# Shaping a minibinder against acylphosphatase

Our target was an acylphosphatase from Bacillota.

Target sequence: MKRYYILFEGRVQQVGFRSFVAMIAIRHQLTGTVQNLDNGMVACYLQGKQENINHTLDIILKGNQFIHVTNYRLKEVPFQKQEHKFVILY

Starting minibinder: DDSLFDKYTDLVYEAIYKYLTGKISADELDDIFEKLLDELDKKEDSKSPEVKAAKKFVKRNRKKMKKLVKNPDLTKEEMMDEYIDFMINYAQ

Every structure and binding outcome here was computed, and none was measured experimentally.

## Helix 4 and the target surface around Arg27

Our first candidate carried D81T, in the binder's fourth helix. According to the prediction, it made the binder better at holding the target. Asp81 had rested against target Arg27 in a salt bridge. The neutral threonine offered a hydrogen bond instead, and the backbone of binder Glu77 lost its own bond to that arginine. These contacts did not readily explain the gain, but this became the running best.

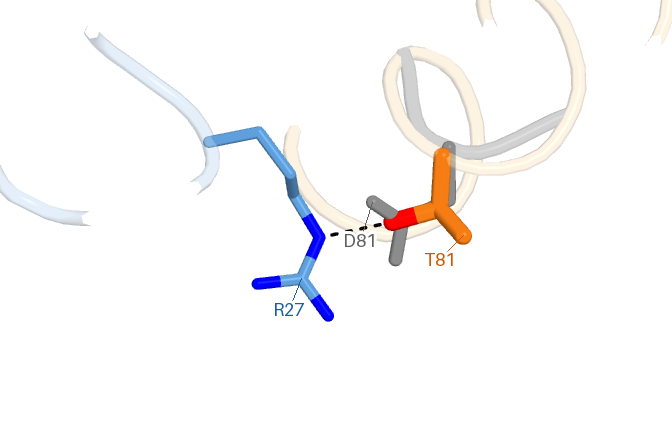
D81T beside target Arg27, with the old side chain in gray, the new one in orange and the target in blue. Only one of the repeated predictions is pictured each time, with dashes for its possible hydrogen bonds; the discussion ignores those that don't recur across predictions.

Carrying K7L, I84Q and M87V, the next candidate was predicted to bind far worse than the running best. It could not be placed reliably on the target, so we had only the old contacts to consider. Binder Lys7, in helix 1, had merely grazed target Gln14. In helix 4, however, Ile84 had covered target Met23, Ile24 and Arg27, while Met87 had reached target Phe20 and Met23. A polar glutamine and a shorter valine may have spoiled this largely hydrophobic fit, though no mutation was tested alone.

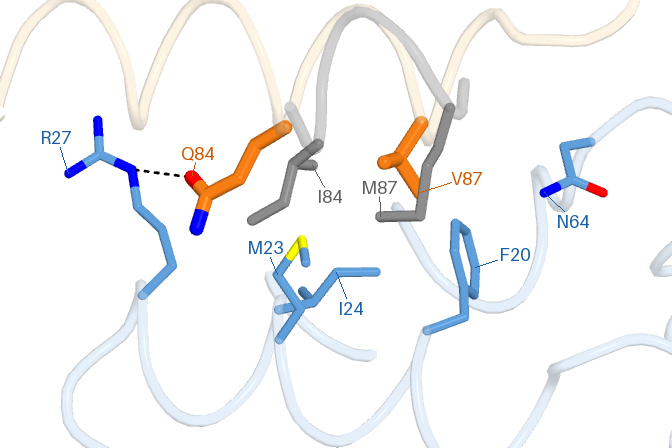
I84Q and M87V with target Phe20, Met23, Ile24, Arg27 and Asn64.

## The patches around target Phe66 and Met23

Next came T9V, in helix 1: a predicted improvement on the running best. Thr9 had touched target Val15 and Phe66, and valine kept only Phe66. Valine resembles threonine in shape but has a methyl in place of the hydroxyl, which plausibly suited that nonpolar neighbor. Val9 was carried forward.

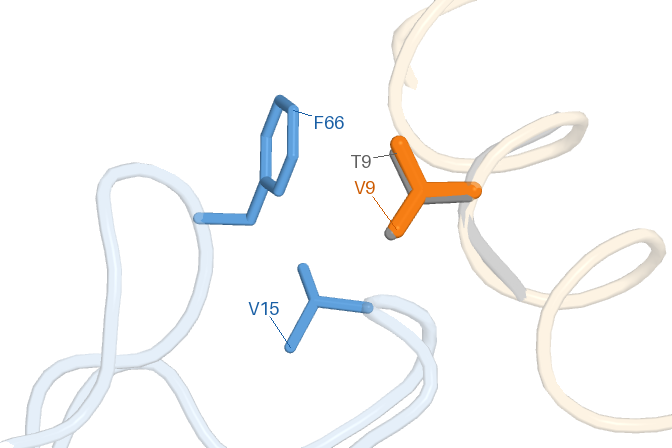
T9V with target Val15 and Phe66.

Modelled binding after M80L, in helix 4, was on par with that of the running best. Both side chains lay against target Met23, Ile26 and Arg27, suggesting that either hydrophobic shape could serve. Met80 stayed.

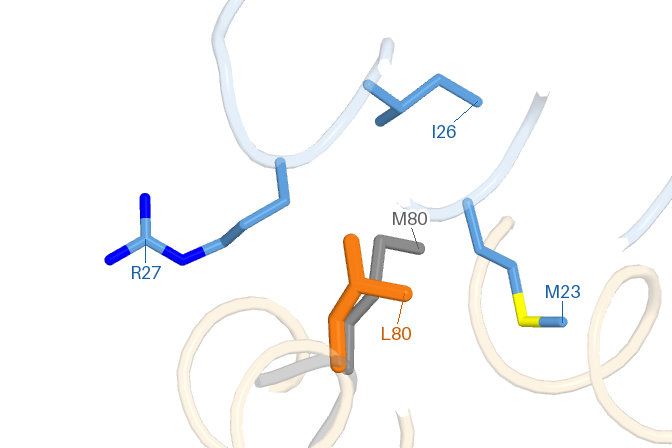
M80L with target Met23, Ile26 and Arg27.

Bearing D2T, Y13R and M87F, the binder was expected to bind the target far less strongly. In helix 1, Tyr13 had touched target Gly16 and hydrogen-bonded to Asn64; arginine instead bonded to target Ser19 and leaned on Met23. Binder Phe87 met target Ser19 and Met23, giving up methionine's contact with Phe20 and its backbone bond to Asn64.

The whole binder shifted. Its loop residue Thr2 found a hydrogen bond to target Arg18, but its Asp6 lost a salt bridge to target Arg11, and its Val9 left target Phe66. The new contacts apparently could not compensate, and the candidate was dropped.

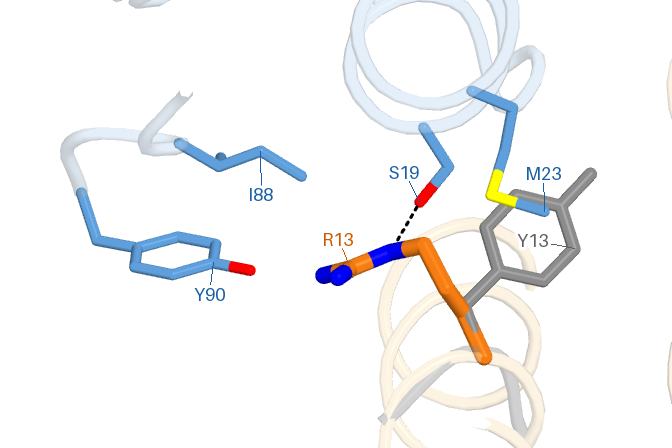
Y13R, with the old binder overlaid on the new pose, near target Ser19, Met23, Ile88 and Tyr90.

Together, F5L, D6Y and M79R made the binder better at holding the target, according to the prediction. In helix 1, Leu5 preserved the contact with target Phe66. Tyr6 traded aspartate's salt bridge to target Arg11 for a hydrogen bond, and lay against Arg11, Val15 and Phe66. Position 79, in helix 4, made no steady target contact before or after. The ring's broader coverage was a plausible explanation, but the credit belonged to the group, and all three mutations entered the running best.

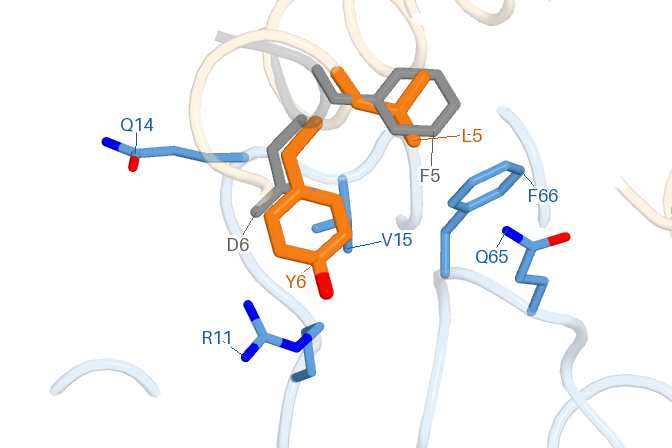
D6Y and F5L with target Arg11, Gln14, Val15, Gln65 and Phe66.

## The target stretch from Ile59 to Phe66

Carrying F57L, in helix 3, the binder was predicted to bind like the running best. Leucine still reached target Phe66, so an aromatic partner seemed unnecessary here. Phe57 remained.

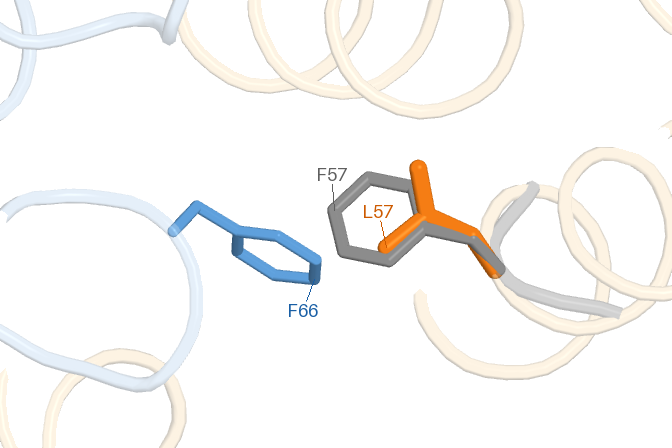
F57L beside target Phe66.

Then came I88R, in helix 4: no real change from the running best in computed binding. The binder's isoleucine had nestled against target Ile59 and Lys62. Arginine kept the first contact, perhaps through its hydrocarbon stem, but put a positive charge near the positive lysine. That carried no evident net cost, yet the mutation was not adopted.

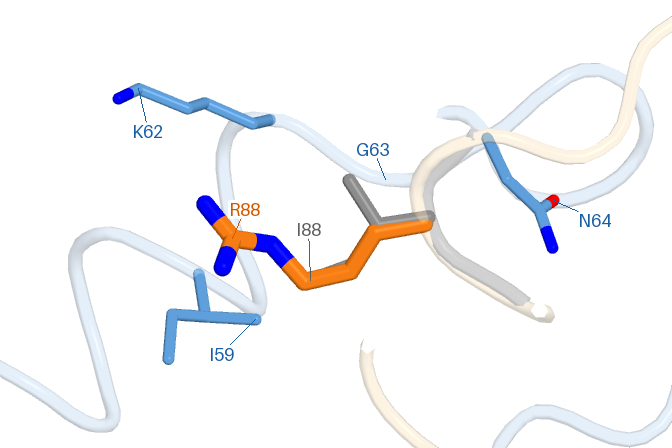
I88R with target Ile59, Lys62, Gly63 and Asn64.

Predicted binding after Y13F was worse than that of the running best. This was a clean comparison, because only a hydroxyl disappeared. The ring still sat on target Gly16, but the hydrogen bond to target Asn64 was gone, suggesting that this bond mattered. The binder kept Tyr13.

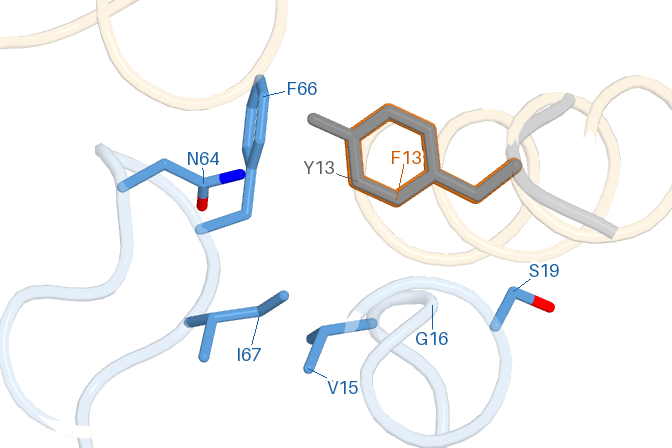
Y13F among target residues including Gly16, Ser19 and Asn64.

## Along the target helix bearing Met23 and Arg27

Bearing T81D, which restored the starting residue, the binder was expected to bind with essentially unchanged strength. The salt bridge to target Arg27 replaced threonine's hydrogen bond, and binder Glu77 engaged that arginine again. Threonine's earlier advantage therefore seemed to depend on the surrounding design. Thr81 stayed.

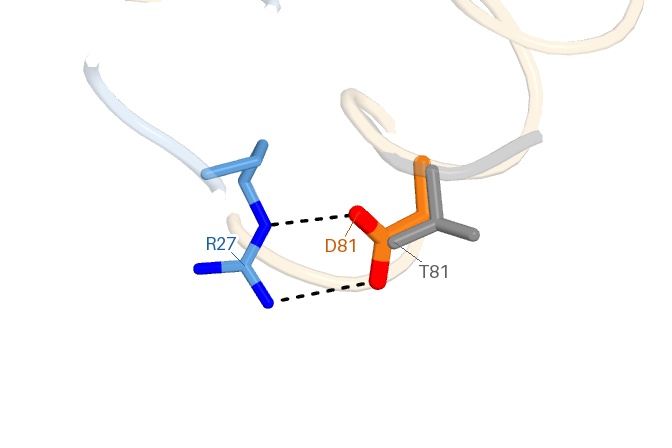
T81D beside target Arg27.

By the prediction, L20F, in helix 1, made the binder no better or worse at holding the target. Leucine had only brushed target Met23, and the larger ring did no more, as we might expect at the rim of an interface. Leu20 was retained.

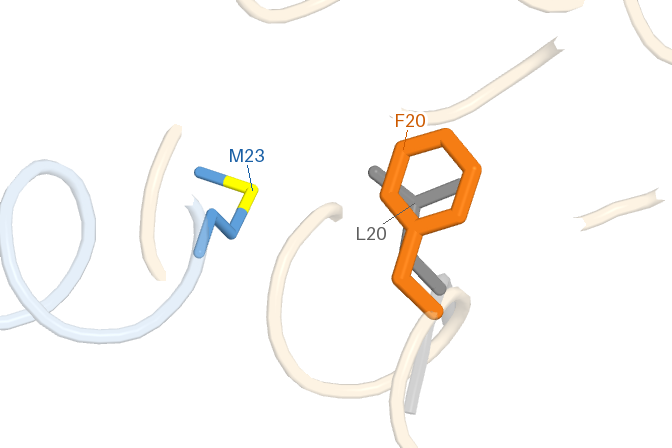
L20F beside target Met23.

## The faces toward target Phe66 and Arg27

With V9F, L20Q and A91N, the binder was modelled as binding far worse than the running best. Locally, little changed: Phe9 still met target Phe66, Gln20 skimmed target Met23, and loop residue Asn91 skimmed target Gln65. Elsewhere, however, binder Phe57 and Tyr90 both lost target Phe66, and binder Ile84 lost target Met23. A bulky ring at position 9 may have crowded its neighbors off the target, although the other two mutations could not be ruled out. None was kept.

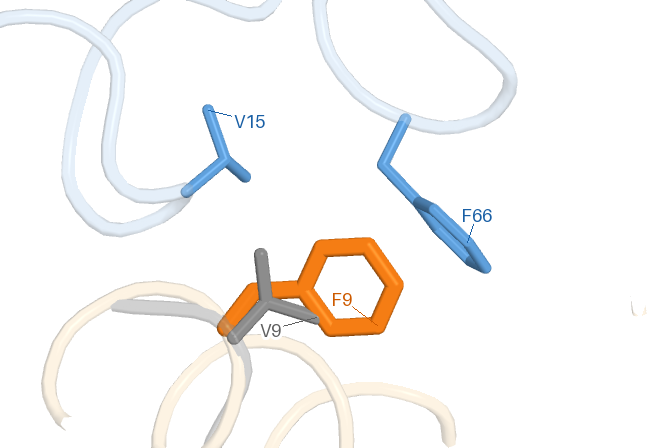
V9F with target Val15 and Phe66.

For E77Q, in helix 4, the prediction was no change from the running best. Glutamate had hardly touched target Arg27, whereas neutral glutamine settled against it. Meanwhile, binder Met80 lost target Ile26, so the effects may have cancelled. Glu77 remained.

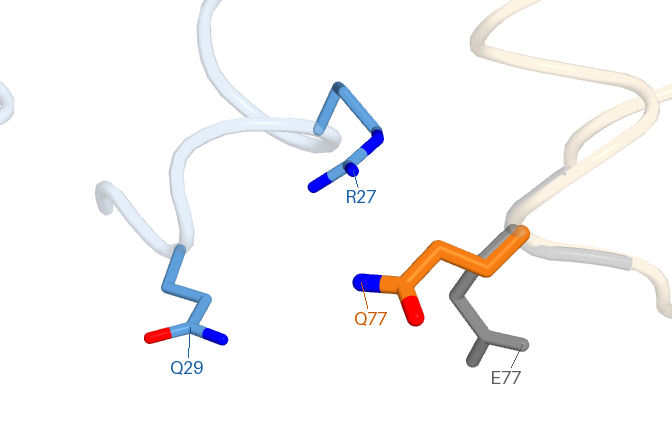
E77Q with target Arg27 and Gln29.

M80L then reappeared on the updated design, and computed binding was again on par with the running best. Leucine reproduced methionine's contacts with target Met23, Ile26 and Arg27, and again was not carried forward.

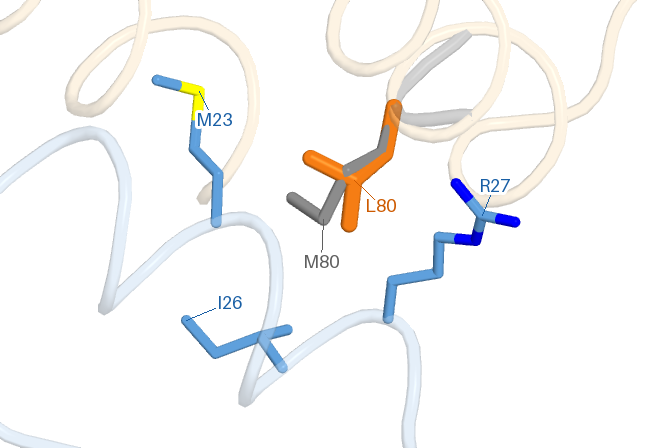
M80L alongside target Met23, Ile26 and Arg27.

## The target loops at Arg11 and Phe66

Bearing F57M, the binder was predicted to hold the target about as strongly as before. Methionine only grazed target Phe66, where the ring had packed, while binder Tyr90 gained a contact with target Gln65. Position 57 again looked tolerant, and the running best stood.

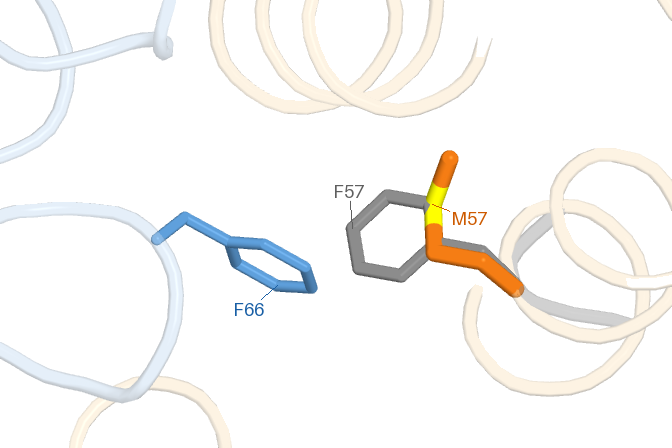
F57M beside target Phe66.

According to the prediction, Y6F left the binder neither better nor worse at holding the target. The hydrogen bond to target Arg11 vanished, but the ring still covered Arg11, Val15 and Phe66. Compare binder position 13, where the same chemical change had hurt: here, the ring alone seemed sufficient. Tyr6 stayed.

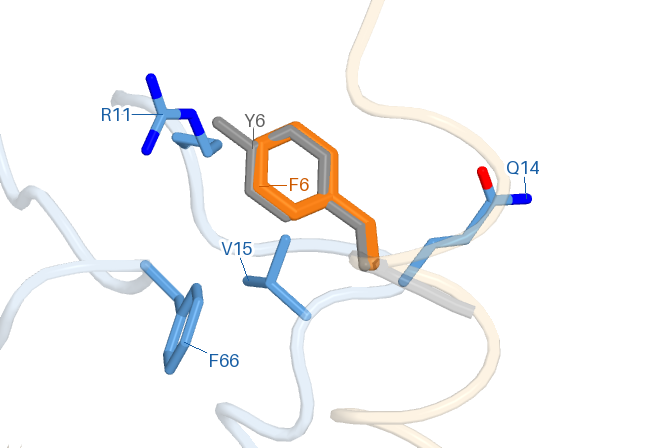
Y6F with target Arg11, Gln14, Val15 and Phe66.

## The whole interface

The overall best design carried F5L, D6Y, T9V, M79R and D81T. Its predicted binding was far better than that of the starting design, and its interface was modelled with confidence.

Final sequence: DDSLLYKYVDLVYEAIYKYLTGKISADELDDIFEKLLDELDKKEDSKSPEVKAAKKFVKRNRKKMKKLVKNPDLTKEERMTEYIDFMINYAQ

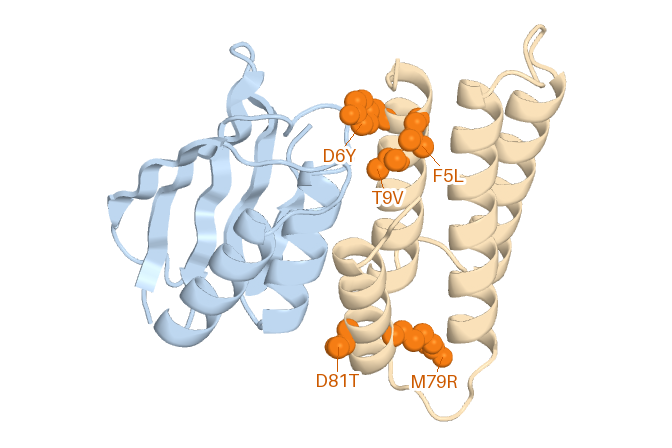
The final complex, with the target in pale blue, the binder in pale orange and the side chains that differ from the start as orange spheres.

So what did this target want? The predictions favored nonpolar cover around target Phe66, supplied by binder Leu5, Tyr6, Val9, Phe57 and Tyr90. Valine did better than threonine at position 9, either tyrosine or phenylalanine served at 6, and position 57 accepted leucine or methionine. At binder position 13, they favored tyrosine, with its hydroxyl reaching target Asn64.

Further along helix 1, binder Asp10 hydrogen-bonded to the backbone of target Gly16, Glu14 bonded to target Tyr90, and Tyr17 lay across target Ser19, Ala22, Met23 and Ile88. Those three positions were never varied.

On helix 4, the favored design presented hydrophobic side chains at 80, 83, 84 and 87 to the surface around target Met23. Methionine or leucine served at 80, while threonine or aspartate at 81 could partner target Arg27.

The predictions argued against removing the hydroxyl of binder Tyr13. More tentatively, since these mutations came in groups, they also argued against a bulky ring at 9, arginine at 13, a polar residue at 84, and valine or phenylalanine in place of Met87.